Side-chain recognition between a minibinder and carbon monoxide dehydrogenase operon G protein

The target was the carbon monoxide dehydrogenase operon G protein from Rhodobacterales, or possibly one domain of it. Its site was a largely nonpolar surface formed by strands, loops and helices, with basic residues along the helical side.

Target sequence: MELSGSRVIAADIDAVWAHLNNPDTLRACIPGCEELTGSPEEGFAATVKQKVGPVSATFKGEVTLENVIPGQSYTIVGEGKGGVAGFAKGSADVVLATVEGGTALTYNATAKVGGKLAQLGNRIIGGFAKKMADQFFERFQQTVEGTDA

Starting minibinder, 81 residues: SPEEEAKKVIRELKELRDLMLRLSKGLPIMEKVVKEHAKEMNRVIELIERKGYISEEIEKKLIDIDSDLFIIFTPLVELLQ

This is the structural model for those sequences.
């Protein structure tokens, strides 16, 4: 599964980079985040709760940051574990560039699932990942622009 | 081709729908939620059949369905063990 997106954030690149690596910003922007521990240097562990009507699911995952070029780019490498349901693994390249109006943030991500989740096929993880990424970056943009406004 | 991709997506939706209905049988809360999503999946299947390709509107509907079913699957499997 592959996924990409782009948006322009009305803030300078150093401010965007600082927020992208700020645990408090990340905790606020991850939809359903109940816990986020760790640091950019050590990696992060998160607990996320999602709901569909009366059904709730708790997801636990860990990410590490690789290929870090400060103020410019990095690669997020992550794994989510669903217990008896299986696992999901993925990575995302995140790139910042100065543009008119602020900073362009572009991401390109891949993911795969294993265990019982593989019965659903890779399209399903793509839909979930798309929703999570869109919500995260919408919240991120609002947070960064609100802080710098 | 766009037509072949549409046929593939329809096949995948039908297989996923049938799987989720089968897994949720006998679990009243899950069965109700899955049946509601199955109705929407059937509507999307019919829409794809009429259009003959995956439009942007259809793609958005698929993302919502896929996301919901991903969230439902983990607790469903946990209940079945």
């Amino acid at each position: 599964m592959e996924l990409s997106g782009s948006r322009v954030i009305a803030a300078d690149i150093d401010a965007v980079w600082a927020h992208l690596n700020n645990p408090d910003t990340l905790r606020a922007c991850i939809p359903g985040c109940e816990e986020l521990t760790g640091s950019p240097e050590e990696g992060f562990a998160a607990t996320v709760k999602q709901k569909v009507g009366p059904v709730s699911a708790t997801f636990k995952g860990e990410v590490t940051l690789e290929n870090v070029i400060p103020g410019q780019s990095y690669t997020i490498v992550g794994e989510g574990k669903g217990g008896v349901a299986g696992f999901a693994k993925g990575s995302a390249d995140v790139v910042l560039a100065t543009v008119e109006g602020g900073t362009a943030l572009t991401y390109n991500a891949t993911a795969k699932v294993g265990g019982k989740l593989a019965q659903l096929g890779n399209r399903i993880i793509g839909g979930f990942a798309k929703k999570m990424a869109d919500q995260f970056f919408e919240r991120f943009q609002q947070t960064v622009e609100g802080t710098d406004a | 081709s766009p037509e072949e991709e549409a046929k593939k997506v329809i096949r995948e939706l039908k297989e996923l729908r049938d799987l989720m209905l089968r897994l949720s049988k006998g679990l009243p809360i899950m069965e109700k939620v899955v049946k509601e999503h199955a109705k929407e999946m059937n509507r999307v299947i019919e829409l794809i059949e009429r259009k003959g390709y995956i439009s942007e509107e259809i793609e958005k509907k698929l993302i919502d369905i896929d996301s919901d079913l991903f969230i439902i699957f983990t607790p469903l499997v946990e209940l079945l063990q």

The binder's third helix made most of the contacts, flanked by the first helix near target R123 and I124 and the second near target P54 and V55. All structures and effects on binding were predicted computationally, and none was measured. Each mutant was made from, and compared with, the best design so far, called the template.

The first mutant, E5Y/L16F, altered the first helix, where E5 had no lasting target contact and L16 lay against target I124. Predicted binding was stronger, and the mutant became the template. F16 spanned target L120 and I124, while Y5 only grazed R123. The larger ring probably covered this nonpolar patch better, although neither substitution was tested alone.

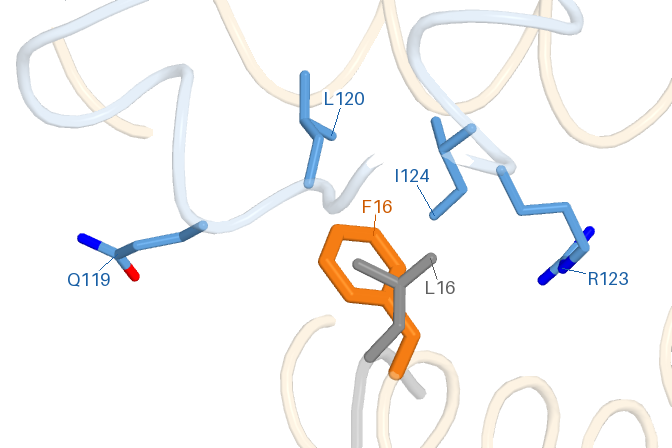
L16F beside target Q119, L120, R123 and I124, with the old side chain gray, the new one orange and target residues blue. The close-ups each come from a single predicted structure, whose polar contacts are dashed; the discussion ignores those that don't recur across predictions.

D66Q/D68E/P75L changed the third helix. D66 had formed a salt bridge with target R123 and touched I124 and G127, while D68 met target V52 and P75 met A57. The modelled interaction became far weaker. The mutant could not be placed reliably, so loss of the charge pairing with R123 was only a possible cause.

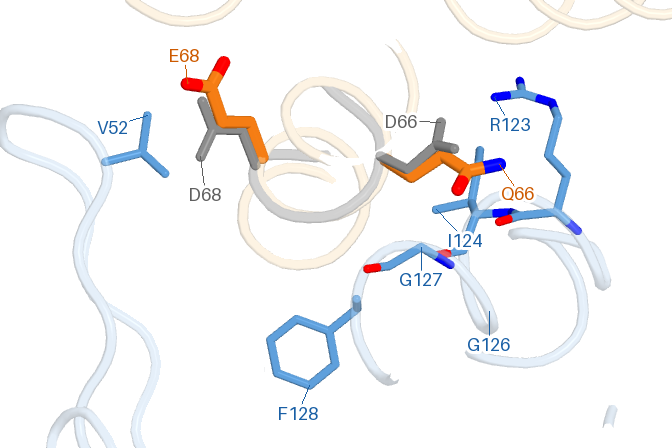
D66Q and D68E overlaid on the template's pose, near target V52, R123, I124 and G127.

In D68F/F70L/I71H, the V52 contact was altered again, together with F70, which lay against target F59, L120, I125 and F128, and I71, which met target Q50, K51, V52 and F128. Predicted binding was much weaker, and no dependable pose emerged. Reshaping neighbouring nonpolar contacts while introducing a polar histidine may have spoiled the fit.

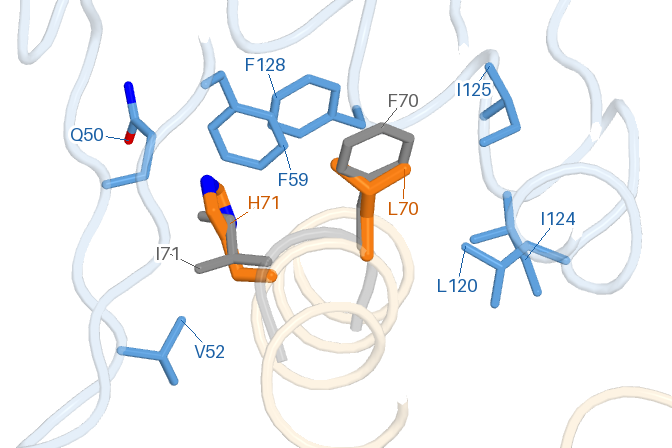
I71H and F70L among target Q50, V52, F59, L120, I125 and F128.

S55D/P75K replaced a loop serine with no steady target contact and the proline beside target A57. This pair strengthened the modelled interaction and was carried forward. K75 rested against target V55, D55 stayed out of contact, and binder F73 and V77 gained contacts with target K116 and V84, respectively. Proline lacks a backbone hydrogen-bond donor, so replacing it may have helped the helix settle, though its removal had not rescued the earlier mutant containing P75L.

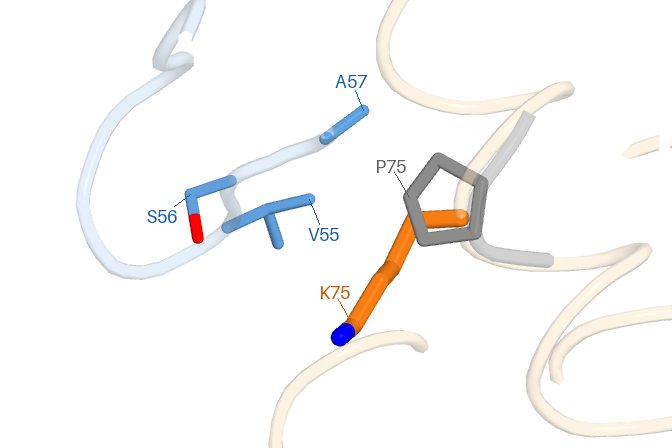
P75K beside target V55, S56 and A57.

Next came D68E/L69N/F70H, at residues touching target V52, I124 and the pocket around F59 and F128, respectively. The result was far weaker predicted binding. The new side chains kept most of the old neighbours, although H70 did not reach target L117. Asparagine and histidine probably paid a price for leaving water to lie against nonpolar groups.

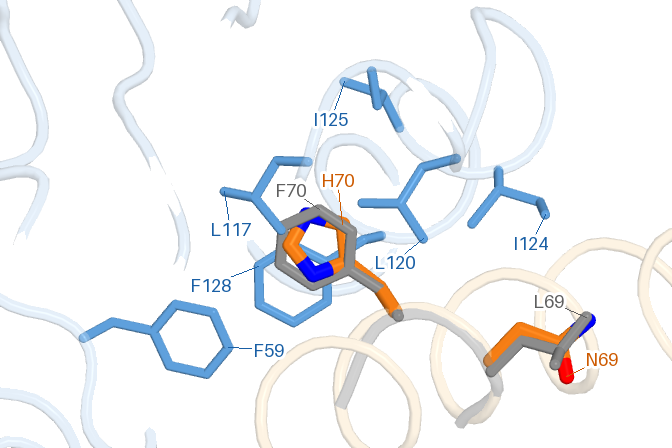
F70H and L69N with target F59, L117, L120, I124, I125 and F128.

I63F/K75R enlarged the isoleucine lying along target K130 and K131 and exchanged the lysine on target V55. The modelled interaction weakened sharply. R75 kept its contact and F63 added target G127, but the salt bridge from binder D64 to K131 disappeared, as did the contact of binder F73 with K116. The ring may have disturbed the adjacent charge pair, though the arginine could also have contributed.

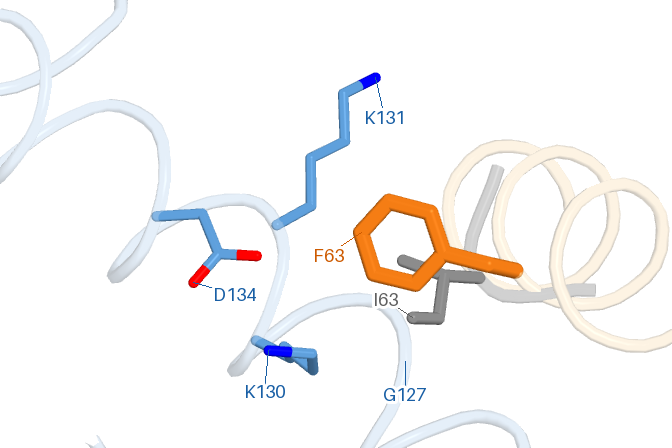
I63F near target G127, K130, K131 and D134.

F16I/F73M removed two aromatic rings, the first covering target L120 and I124 and the second target K116, L117 and L120. Binding was predicted to be weaker. I16 merely brushed L120, and M73 retained that residue alone, suggesting that the broad rings had covered this helical surface more effectively.

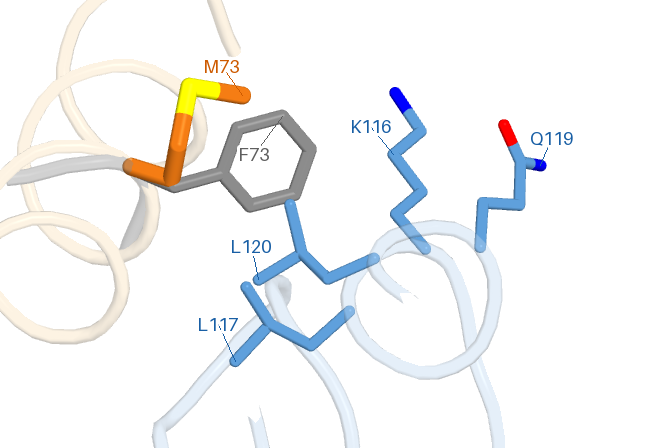
F73M beside target K116, L117, Q119 and L120.

In I29L/T74R, the original residues touched target P54 from the second helix and target A57, F59 and A85 from the third. Predicted binding was essentially unchanged, and the template was kept. L29 still met P54. R74 hydrogen-bonded to the backbone of target T58 and lay against F59, A85 and L117, while binder K75 bonded to the backbone of target S56. The cost of desolvating and ordering long charged side chains may have offset these bonds.

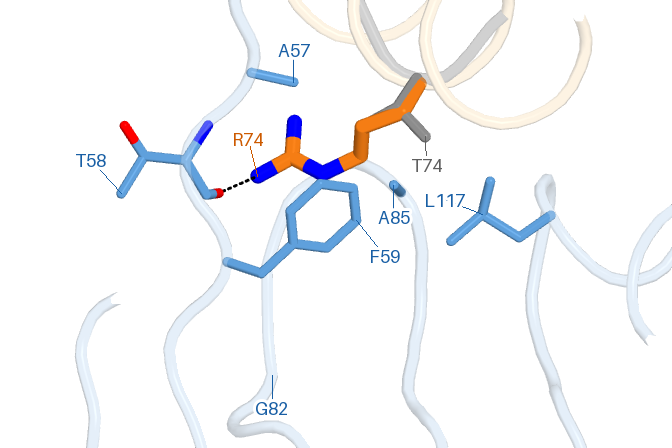
T74R among target A57, T58, F59, A85 and L117.

L62Y/V77G changed a leucine that only skimmed target R123 and a valine seated against target V84, A85 and K116. A large weakening of the modelled interaction followed. Y62 made fuller contact with R123, but G77 kept just a marginal touch on V84. Glycine probably cost both nonpolar packing and helix stability, although its effect was not isolated.

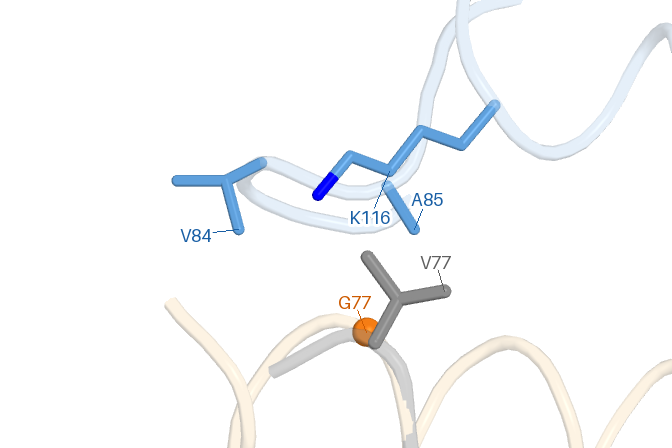
V77G beside target V84, A85 and K116.

S67A/D68K removed a hydroxyl beside target F128 and K131 and reversed a charge beside target V52. The modelled interaction stayed about as strong, and neither substitution was retained. Both new residues kept the same partners, which suggested that neither the hydroxyl nor the negative charge was essential.

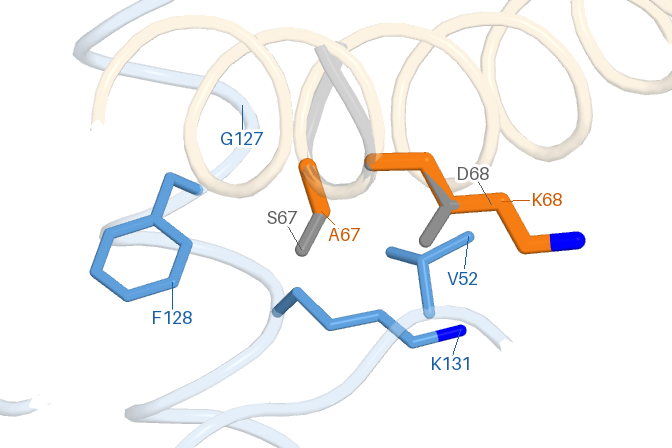
S67A and D68K with target V52, G127, F128 and K131.

F70D/V77L replaced the ring lying among target F59, L117, L120, I125 and F128 and the valine on target V84, A85 and K116. Predicted binding became far weaker, with no reliable placement of the binder. Burying a carboxylate in a hydrophobic pocket was the likeliest cause, though the longer leucine may also have fitted poorly.

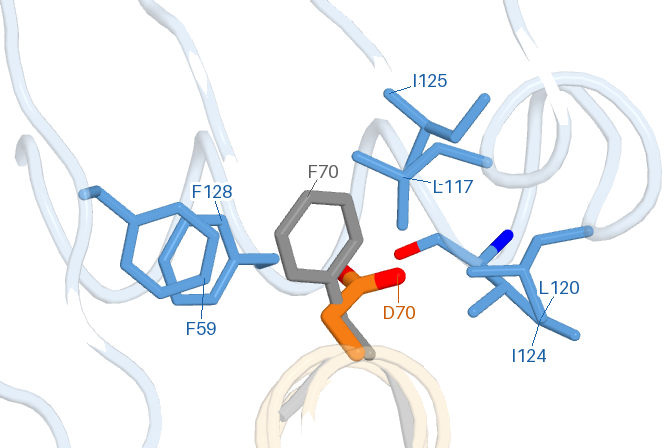
F70D overlaid on the template's pose, among target F59, L117, L120, I125 and F128.

M20A/H37Q/F70V combined another replacement of that ring with substitutions at first- and second-helix positions that lacked steady target contacts. The modelled interaction grew stronger, and all three entered the template. A20 and Q37 remained off the interface, and V70 touched only target F59 and F128. Binder V33, D66 and I71 gained target V52, G127 and K51, respectively, while I71 lost F128 and binder F73 lost K116 and L117. A compact nonpolar residue may have let the helices reseat, but the contacts did not clearly explain the gain, and the other substitutions could have acted through the fold.

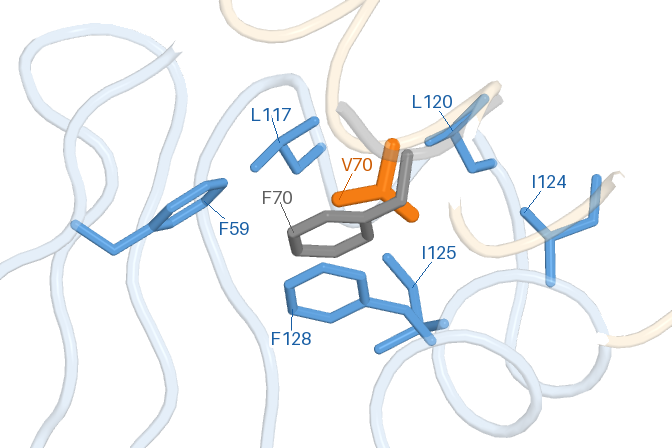
F70V among target F59, L117, L120, I124, I125 and F128.

At the binder's C-terminal end, V77K/Q81L altered the valine on target V84, A85 and K116 and a glutamine without a steady partner. Much weaker binding was predicted. L81 reached V84, but K77 kept only K116, so the mutant probably traded a close nonpolar fit for an encounter between like charges.

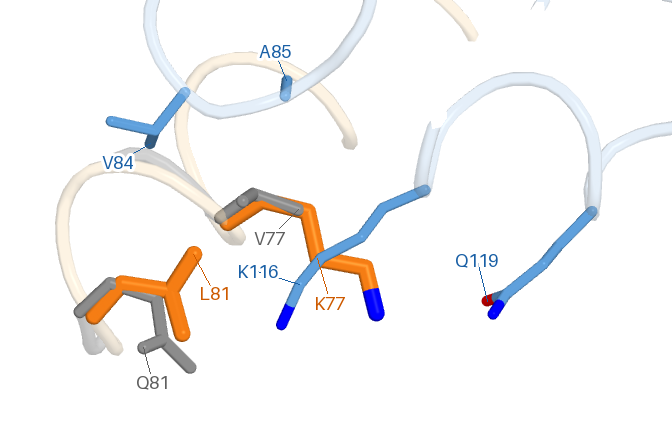
V77K and Q81L near target V84, A85, K116 and Q119.

L62G/D64P replaced the leucine at the fringe of target R123 and the aspartate paired with target K131. The modelled interaction was greatly weakened, and the pose became uncertain. Both new residues tend to disrupt helices, which probably compounded the removal of the salt-bridging charge.

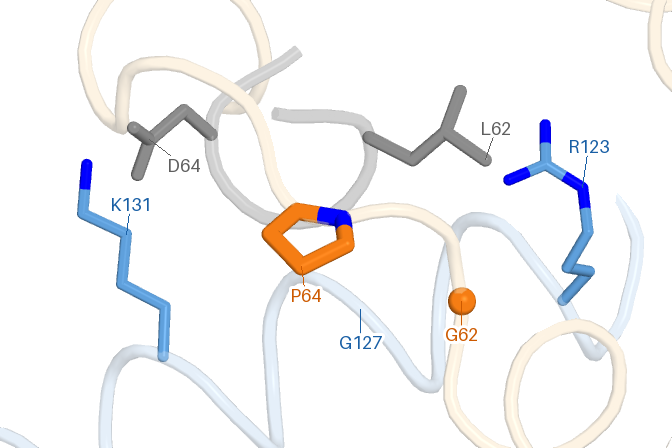
L62G and D64P overlaid on the template's pose, near target R123, G127 and K131.

L13M/V33D/L69M involved all three helices. L13 had lightly touched target R123, V33 had covered target V52, P54 and V55, and L69 had met target I124. Predicted binding weakened. The methionines kept their predecessors' contacts, but D33 lost V52, binder I29 lost P54 and binder F16 lost I124, although binder F73 regained K116 and L117. A charge was probably ill suited to the valine and proline patch.

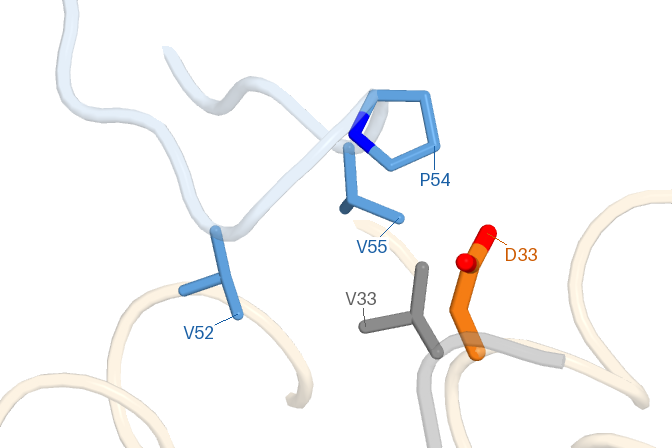
V33D beside target V52, P54 and V55.

V70M/F73M changed the valine on target F59 and F128 and the ring on target L120. The modelled interaction was weaker than the template's. M70 met L117 and F128 but lost F59, and M73 only grazed L117 and L120. Flexible methionines may have packed less firmly than the more rigid groups they replaced.

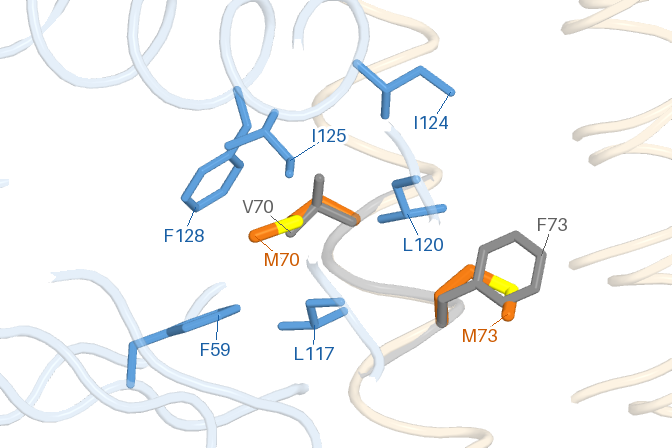
V70M and F73M with target F59, L117, L120 and F128.

The best design overall was the template established by M20A/H37Q/F70V. It differed from the start by E5Y/L16F/M20A/H37Q/S55D/F70V/P75K, and its predicted binding was far stronger, with a confidently modelled interface.

Final sequence: SPEEYAKKVIRELKEFRDLALRLSKGLPIMEKVVKEQAKEMNRVIELIERKGYIDEEIEKKLIDIDSDLVIIFTKLVELLQ

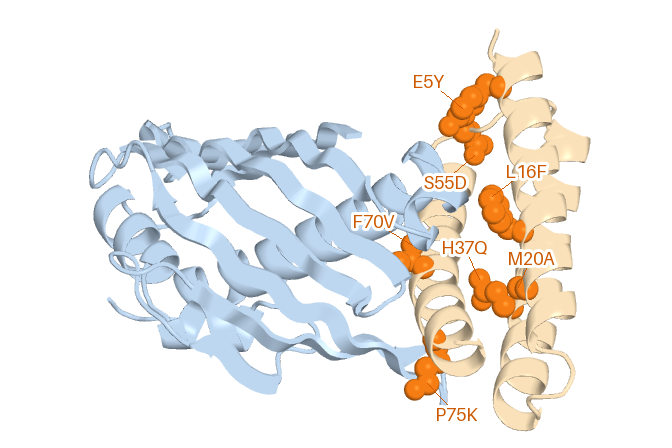
The final complex, with the target pale blue, the binder pale orange and side chains that differ from the start as orange spheres.

For this target, the predictions favored an intact third helix with a nonpolar face: V70 against target F59 and F128, I71 along target Q50 to V52, L69 on target I124, and V77 against target V84, A85 and K116. Aromatic rings at binder positions 16 and 73 suited the surface around target L120, while nonpolar residues at 29, 30 and 33 covered target V52, P54 and V55. Along the basic edge, binder E12 and D66 paired with R123, and binder D64 with K131. Lysine suited binder position 75, and positions 67, 68 and 74 tolerated some change without predicted gain.

Because substitutions always came in groups, these individual preferences remained inferences. The predictions disfavored mutants that put polar or charged groups at binder positions 33, 69, 70, 71 or 77, replaced the rings at 16 and 73, broke the salt bridges, or introduced glycine or proline into the third helix. Matching the polarity and shape of each patch appeared to matter more than adding bulk or contacts.